# Mutating an antibody Fv against an Immunity protein 63 domain-containing protein

An aspartate sits in a loop just past a helix, with several residues of the antibody's CDR-H2 gathered around it. It belongs to the target, an Immunity protein 63 domain-containing protein from Weeksellaceae.

Target sequence, possibly a single domain: MESQKLEIQINELADKIDVPLGLIPKINEANDYAKPFIDVGVGDIFYYVIRECGVEYERILYKDKDELLYRIFKDITFEMVANDELKNRNNHQDFRIILFKKQEELMRLLDDHWGGLIKSENDKYME

Starting Fv: VH: EVQLVESGGGLVQPGGSLRLSCAASGFTDSIKSFHWVRQAPGKGLEWVAGIFLNNGFIYYADSVKGRFTISADTSKNTAYLQMNSLRAEDTAVYYCARFPGPSGDKNSYWGQGTLVTVSS VL: DIQMTQSPSSLSASVGDRVTITCRASQFIDSSTLAWYQQKPGKAPKLLIYGASSLASGVPSRFSGSGSGTDFTLTISSLQPEDFATYYCQQQFGYPPTFGQGTKVEIK

In silico complex, binder last:
């Protein structure tokens, strides 16, 4: 099944960077809170669904599984590094530089091309 | 046979130091994280520290932050807990553990524990 | 930090009784991050339930877990003499991962 294959891929990637269990999105099952989940549509169509307080806030269509996986792990790695910075240190304006560097490192562990993509995206915010 | 074996416990004076070790063996894949959980005599379980080996993230309980340091040697499948500035309330059995993860073996593994006694 | 509160703190029951232990989280947590452990005196904890309701390997079917959000339950359908132990819930939704204070089950 396509949803089963996607779940395996997500879990294998999550293991590569030690994703906390609670950050892994569910598939075809809405969350009890604002964590994103994935609806697998007919054919090769995927929806990345963001809910807020039980209300659907955003539903993003993906026709390319690699683009979906990139978006999933972009959001996961951001949450991971943001949570780490909030718990360990908060020094003024420096945290964005540290945060983006850590996120890029995590994304490169998953896929070197993804590391390049996230760096390019994040560099735009630093201009 | 999957095993976690703690060592390094003992009797120490307040303000002293100890280093605990946790050796992992028998895992079919490399161990991905180590957690230290302690239990004071007659009390419940308290998570102390965790280290994740793929991303390098380290977390501490507030009660030990700044005094304890967790580390690992992946070539030896061994984690360490350096405990400094020990206090009487640190007296506990210290367990090394692995918690259920997202893939693979969904089990949890615990060592037998090592006793740390902080007393004058 | 997410606090996990178990109820009751202790109970006494007879062999064959149905035992229910509850665990409440101080905020909503994903059920996939909720586990139950059994600990006998002098021994390390042993996993019973992961993902709130999934039975760990080798655990008797008289144990079951349920719940979501903030309220979770461990049930022993027919208490056996070997179930004399202390039971803990644990969350891994947020760091630090936290345990409930424990529920001691004594057999009459």
């Amino acid at each position: 099944m396509e949803s089963q294959k996607l779940e395996i891929q997500i879990n294998e990637l999550a293991d590569k960077i030690d994703v906390p269990l609670g950050l892994i999105p569910k598939i075809n099952e809405a969350n009890d809170y604002a964590k994103p989940f994935i609806d697998v549509g007919v054919g090769d169509i995927f929806y990345y669904v963001i809910r807020e307080c039980g209300v659907e806030y955003e539903r993003i269509l993906y026709k390319d599984k690699d683009e979906l996986l990139y978006r999933i792990f972009k959001d996961i790695t951001f949450e991971m590094v943001a949570n780490d910075e909030l718990k360990n240190r908060n020094n003024h304006q420096d945290f964005r530089i540290i945060l983006f560097k850590k996120q890029e490192e995590l994304m490169r562990l998953l896929d070197d091309h993804w590391g390049g993509l996230i760096k390019s995206e994040n560099d735009k915010y630093m201009e | 046979e999957v095993q976690l074996v703690e060592s390094g416990g003992g009797l120490v004076q307040p303000g002293g130091s100890l280093r605990l070790s946790c050796a992992a063996s028998g895992f079919t894949d490399s161990i991905k994280s180590f957690h230290w959980v302690r239990q004071a005599p007659g009390k419940g379980l308290e998570w102390v520290a965790g280290i994740f080996l793929n991303n390098g993230f380290i977390y501490y309980a507030d009660s030990v932050k700044g005094r304890f340091t967790i580390s690992a040697d992946t070539s030896k499948n061994t984690a360490y807990l350096q405990m400094n500035s020990l206090r009487a309330e640190d007296t506990a059995v210290y367990y090394c553990a692995r918690f259920p993860g997202p893939s693979g073996d969904k089990n949890s593994y615990w060592g037998q524990g090592t006793l740390v006694t902080v007393s004058s | 930090d997410i606090q996990m509160t178990q109820s009751p703190s202790s109970l006494s029951a007879s062999v064959g009784d149905r035992v229910t232990i509850t665990c409440r989280a101080s905020q909503f947590i994903d059920s996939s991050t909720l586990a139950w452990y059994q600990q006998k005196p002098g021994k390390a904890p042993k996993l019973l339930i992961y993902g709130a309701s999934s039975l760990a390997s080798g655990v008797p079917s008289r144990f079951s877990g349920s719940g979501s959000g903030t309220d979770f339950t461990l049930t022993i359908s027919s208490l056996q003499p070997e179930d004399f132990a202390t039971y803990y819930c644990q969350q891994q939704f947020g760091y630090p991962p936290t345990f409930g204070q424990g529920t001691k089950v004594e057999i009459k």

All structures and binding effects here are computed, not measured. Antibody residues are marked VH or VL and numbered sequentially along each chain; unmarked residues are the target's. Each variant is built on and compared with the baseline, the best design so far.

## VH Ser103→Lys / VL Tyr95→His

VH Ser103 rests against Asn11, and the backbone of VL Tyr95 hydrogen-bonds to Lys87. Together, the mutations are expected to weaken binding. No reliable complex emerges, so neither can be singled out, and the starting design remains the baseline.

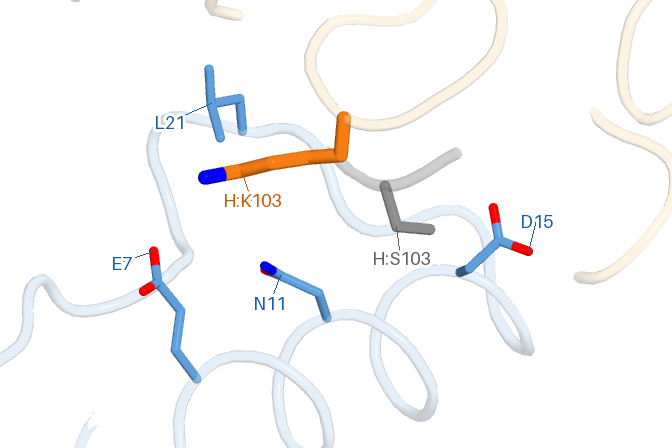
VH Ser103→Lys, with the old side chain gray, the new one orange, and target Glu7, Asn11, Asp15 and Leu21 blue. Each close-up shows one of several predicted models, with close polar atoms joined by dashes; only those that persist from model to model count as bonds in the text.

## VH Phe52→His

VH Phe52, in CDR-H2, lies against Asp18. Following this mutation, predicted binding is greatly reduced. The Fv cannot be placed with confidence; perhaps the smaller, more polar ring covers the aspartate less well.

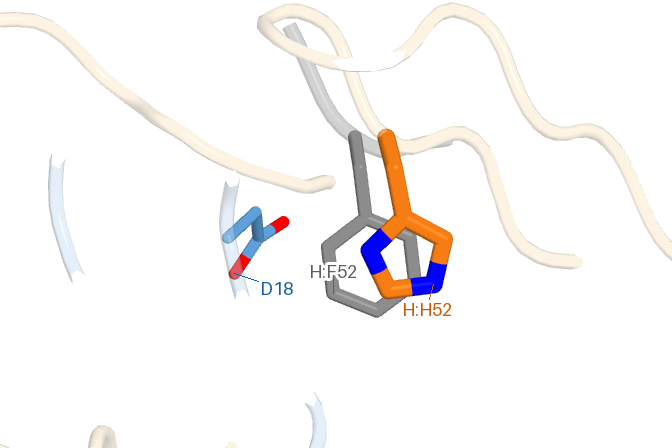
VH Phe52→His beside target Asp18.

## VH Leu53→Ile / VL Thr33→Phe / VL Tyr95→Ser

The backbones of VH Leu53 and VL Tyr95 bond to Asp18 and Lys87 respectively, while VL Thr33 touches Leu21. With these mutations in place, the modelled Fv binds far worse. Its pose is uncertain, so crowding near Leu21 by the new ring is only a guess.

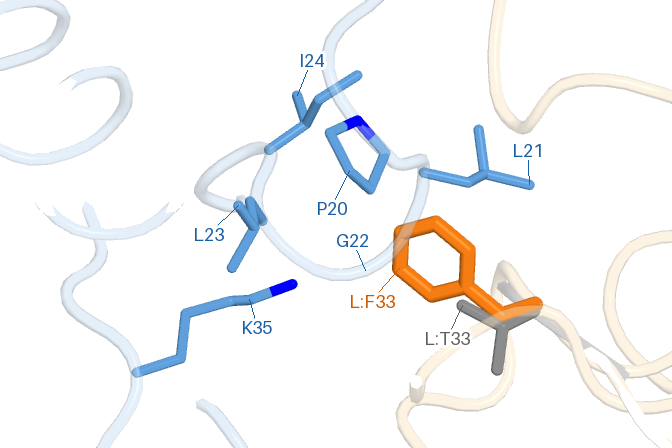
VL Thr33→Phe, overlaid on the earlier pose, near target Pro20, Leu21, Gly22 and Lys35.

## VL Gln92→Val

VL Gln92, in CDR-L3, only grazes Leu21 and Gly22. Valine makes the Fv bind much worse in the prediction, leaving no dependable pose. Such faint contacts do not explain the loss; the glutamine may support its own loop.

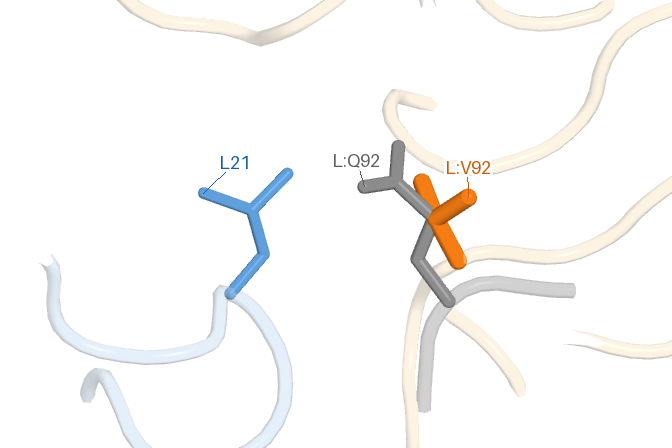
VL Gln92→Val beside target Leu21.

## VH Pro102→Ala

VH Pro102, in CDR-H3, nestles among Asn11, Asp15, Leu21 and Ile24. Alanine seems to leave predicted affinity about intact, and the baseline keeps proline. The smaller residue merely brushes the same neighbours, suggesting that close packing here is dispensable in this design.

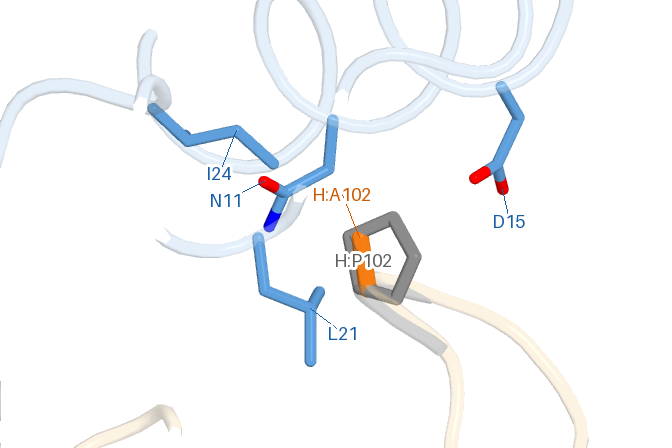
VH Pro102→Ala among target Asn11, Asp15, Leu21 and Ile24.

## VH Phe57→Arg / VL Thr33→Asp

VH Phe57 covers Met80, Val81 and Asp84 on a helix, and VL Thr33 meets Leu21. Our model estimates that the pair sharply diminishes binding. No trustworthy pose results, but both mutations bring charge to hydrophobic contacts, where shedding water is probably costly.

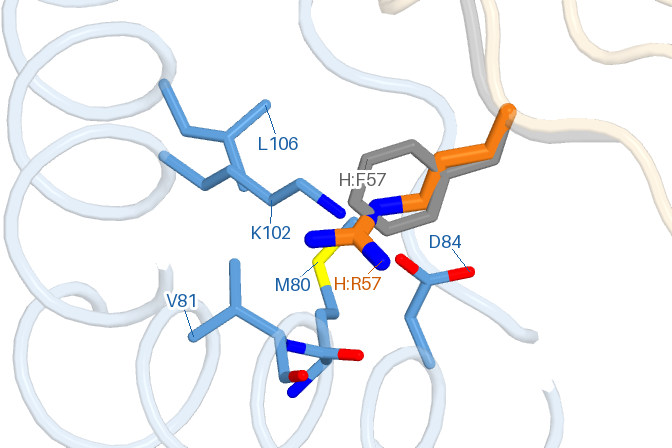
VH Phe57→Arg, overlaid on the earlier pose, near target Met80, Val81, Asp84, Lys102 and Leu106.

## VH Phe57→Arg / VL Asp30→His

The same arginine now accompanies a change at VL Asp30, which forms salt bridges with Lys26 and Lys35. This combination is expected to weaken binding severely, and its geometry is unresolved. Arginine is the shared suspect, although removing the lysines' acidic partner could also matter.

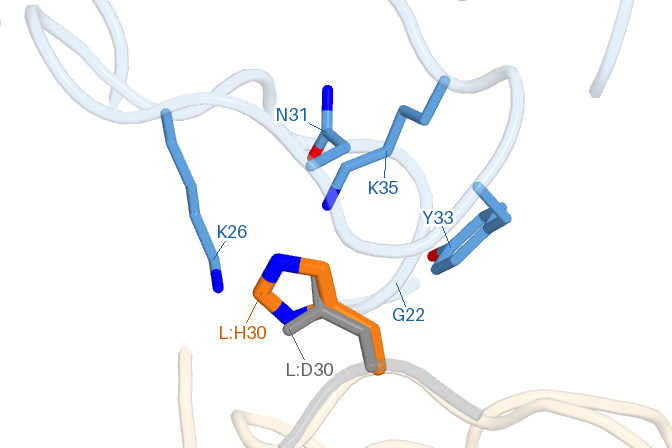
VL Asp30→His, overlaid on the earlier pose, near target Lys26, Tyr33 and Lys35.

## VH Ser30→Gly / VL Phe93→Leu

VH Ser30 has no lasting target contact, whereas VL Phe93 leans on Gly22 and Tyr33. Following these mutations, computed binding is enhanced, and the variant becomes the baseline.

The leucine keeps both partners, and the glycine finds none. Elsewhere, VH Asn55 gains a hydrogen bond to the Asp18 backbone and VL Gln92 settles against Leu21. Small loop adjustments may be responsible, but neither mutation can take the credit alone.

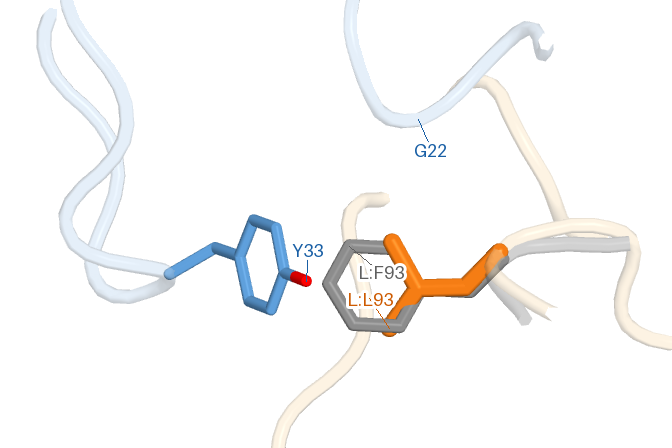
VL Phe93→Leu beside target Gly22 and Tyr33.

## VH Asn55→Ser / VL Ser32→Asp / VL Leu93→Phe

VH Asn55 hydrogen-bonds to the backbones of Ile17 and Asp18, VL Ser32 skims Leu21 and Lys35, and VL Leu93 contacts Gly22 and Tyr33. With all three replaced, the Fv is predicted to bind better, giving a new baseline.

VH Ser55 bonds through its backbone to Asp18 and Lys102. VL Asp32 forms a salt bridge with Lys26, though it approaches the like-charged Glu7. The restored VL Phe93 touches Gly22, and VL Phe28 picks up Tyr33, while VH Asn54 loses contacts with Asp15 and Ile17. The added charge pair and compact serine plausibly help, but their effects are not separated.

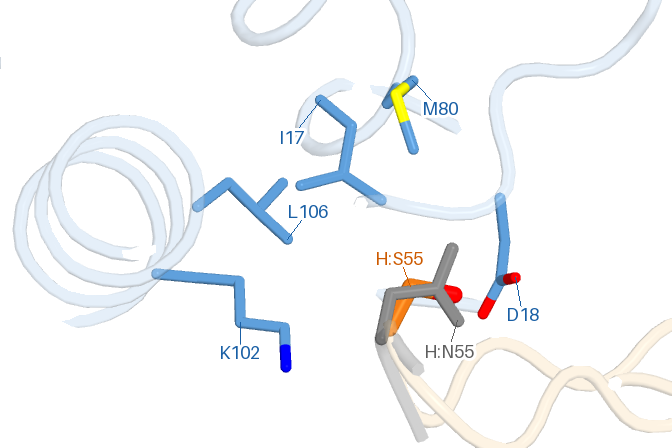
VH Asn55→Ser near target Ile17, Asp18 and Lys102.

## VH Phe52→Tyr / VH Pro102→Ala

VH Phe52 still touches Asp18; VH Pro102 retains its earlier neighbours and bonds through its backbone to Asn11. The double mutation makes the modelled Fv bind worse and is dropped.

Tyrosine maintains the Asp18 contact, while alanine trades proline's packing for a backbone bond to Asp15. Alanine's earlier neutrality casts suspicion on the tyrosine hydroxyl, but the baseline has since changed.

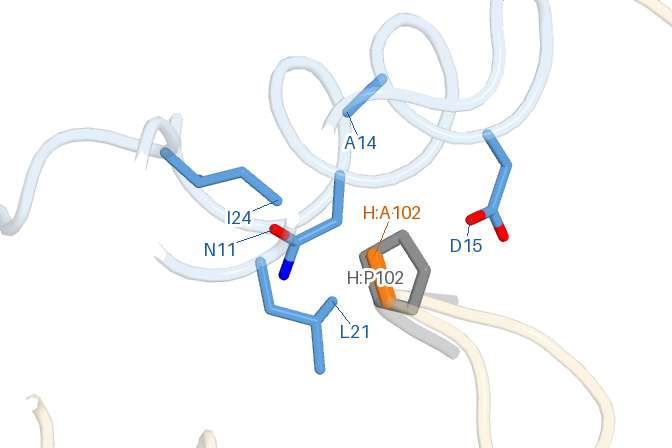
VH Pro102→Ala among target Asn11, Ala14, Asp15, Leu21 and Ile24.

## VH Ser55→Phe

VH Ser55 links Asp18 and Lys102 through its backbone. Phenylalanine seems to diminish predicted affinity, so serine stays. The ring reaches Ile17, Leu106 and Leu109, but those backbone bonds disappear. Added hydrophobic contact apparently fails to repay the polar interactions it displaces.

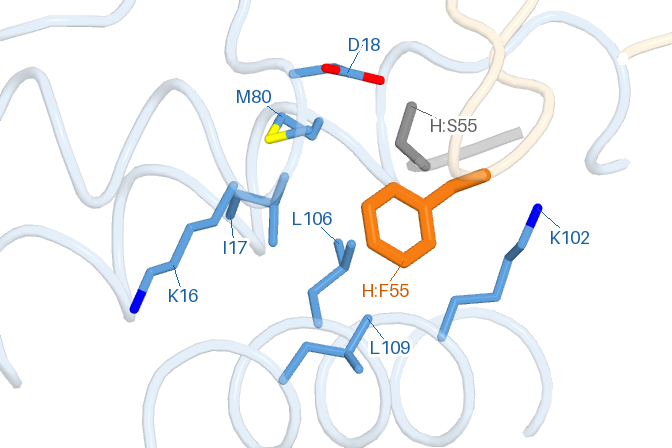
VH Ser55→Phe near target Ile17, Asp18, Lys102, Leu106 and Leu109.

## VH Ser108→Ala

VH Ser108, in CDR-H3, makes no consistent contact with the target. Our model estimates that alanine leaves binding essentially unchanged, and it is not carried forward. It finds no partner either, so the hydroxyl probably contributes little.

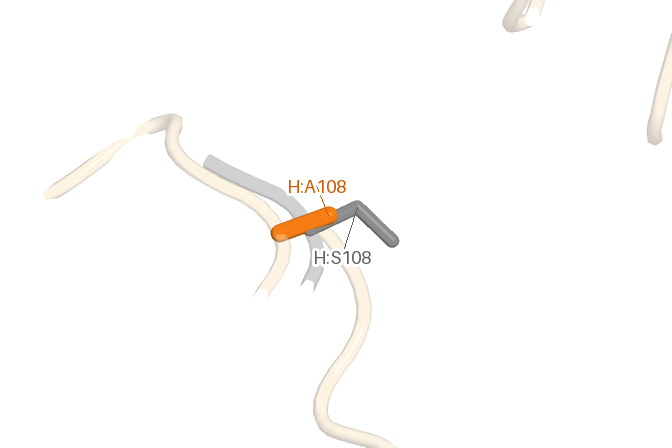
VH Ser108→Ala, with no target residue near enough to draw.

## VL Pro97→Tyr

VL Pro97, in CDR-L3, also lacks a steady target partner. Tyrosine is expected to improve binding, and it joins the baseline.

The new residue makes no stable target contact itself. Nearby VL Tyr95 now lies against Pro20, while packing loosens between VL Gln92 and Leu21 and between VH Lys32 and Asp15. The benefit is probably indirect, with the replacement of a rigid proline letting the loop settle differently.

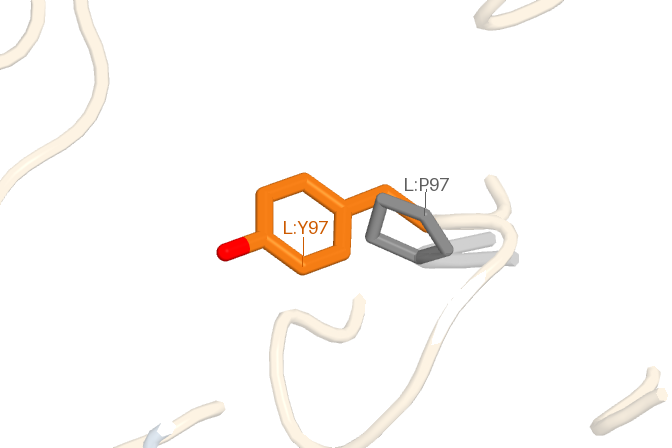
VL Pro97→Tyr, with no target residue within drawing range.

## VH Ser55→Glu / VH Pro100→Val / VL Phe93→Leu

VH Ser55 bonds to Asp18 and Lys102, VH Pro100 grazes Leu21, and VL Phe93 shares a backbone hydrogen bond with Gly22. Following these mutations, predicted binding falls steeply, without a credible pose. Repulsion between the glutamate and Asp18 is a reasonable explanation, though the other mutations may contribute.

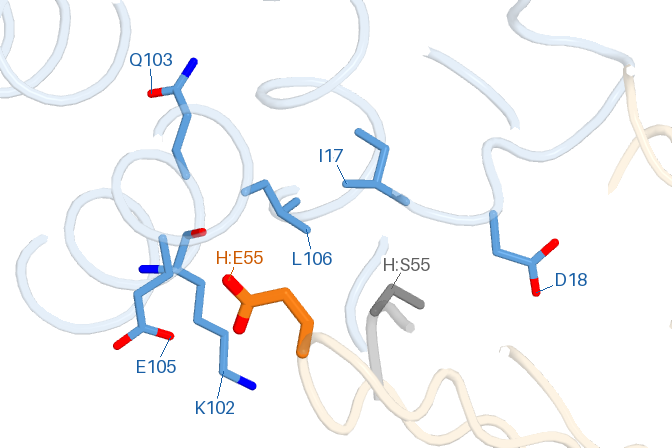
VH Ser55→Glu near target Asp18, Lys102, Glu105 and Leu106.

## VH Ser55→Pro

VH Ser55 engages Asp18 with both its backbone and its hydroxyl. With proline in place, the Fv is computed to bind far worse. The pose shifts: proline lies against Lys102 and Leu106, and VH Asn54 releases Asp18, which meets VH Lys32 and VH Ser33 instead. Proline has neither an amide hydrogen nor a hydroxyl, which likely unravels the original network.

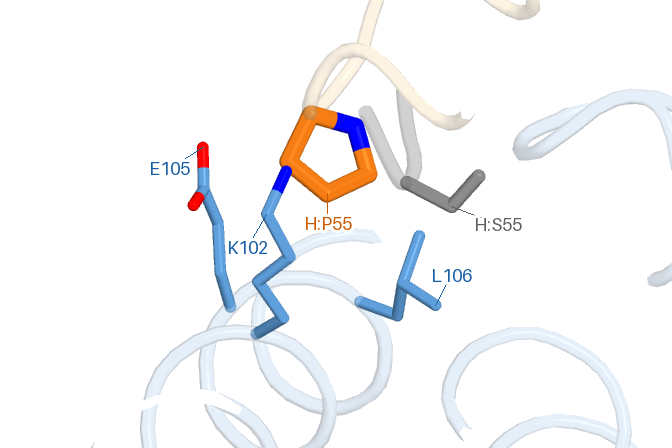
VH Ser55→Pro, with the old binder overlaid on the new pose, near target Lys102, Glu105 and Leu106.

## VH Phe52→Trp / VH Gly101→Thr / VL Phe93→Glu

VH Phe52 contacts Asp18, VH Gly101 brushes Asp15 and Leu21, and VL Phe93 sits on Gly22. These mutations make predicted binding much weaker and are discarded.

Tryptophan and threonine keep their predecessors' partners, while glutamate leaves Gly22 to hydrogen-bond with Tyr33. Despite new hydrogen bonds elsewhere, VH Lys32 loses its salt bridge to Asp15 and VL Tyr95 leaves Pro20. These losses may explain the result, but cannot be assigned to one mutation.

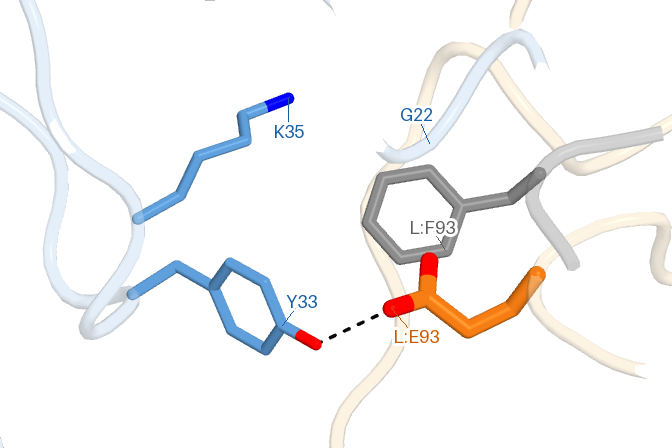
VL Phe93→Glu near target Gly22, Tyr33 and Lys35.

## VH Ser30→Gly / VH Asn55→Ser / VL Ser32→Asp / VL Pro97→Tyr

The best design carries these four mutations. It is predicted to bind far better than the starting Fv, with a confidently modelled interface.

Final Fv: VH: EVQLVESGGGLVQPGGSLRLSCAASGFTDGIKSFHWVRQAPGKGLEWVAGIFLNSGFIYYADSVKGRFTISADTSKNTAYLQMNSLRAEDTAVYYCARFPGPSGDKNSYWGQGTLVTVSS VL: DIQMTQSPSSLSASVGDRVTITCRASQFIDSDTLAWYQQKPGKAPKLLIYGASSLASGVPSRFSGSGSGTDFTLTISSLQPEDFATYYCQQQFGYPYTFGQGTKVEIK

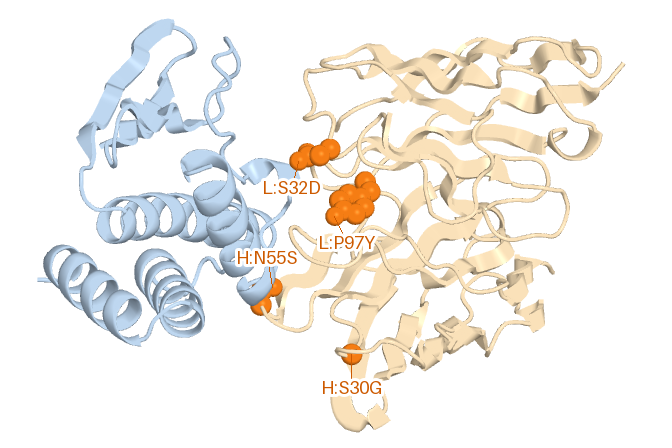
The final complex, with the target pale blue, the binder pale orange, and side chains that differ from the start as orange spheres.

## What this target wants from a binder

The predictions favor a compact hydrogen-bonding cradle around Asp18, formed by VH Asn54 and a small polar residue such as VH Ser55, with VH Phe52 alongside. They also favor the aromatic VH Phe57 over Met80, Val81 and Leu106, and complementary charges: VH Lys32 with Asp15, VL Asp30 with Lys35, and VL Asp32 with Lys26.

Along Pro20, Leu21 and Gly22, the preferred partners are the uncharged VL Tyr95, VL Thr33 and VL Phe93. VL Gln92 and VL Tyr97 are worth keeping despite little direct contact.

The predictions argue against a bulky ring or proline at VH position 55, histidine at VH position 52 and valine at VL position 92. Less certainly, since those mutations came in combinations, they disfavor an acid beside Asp18 and new charges on the hydrophobic contacts.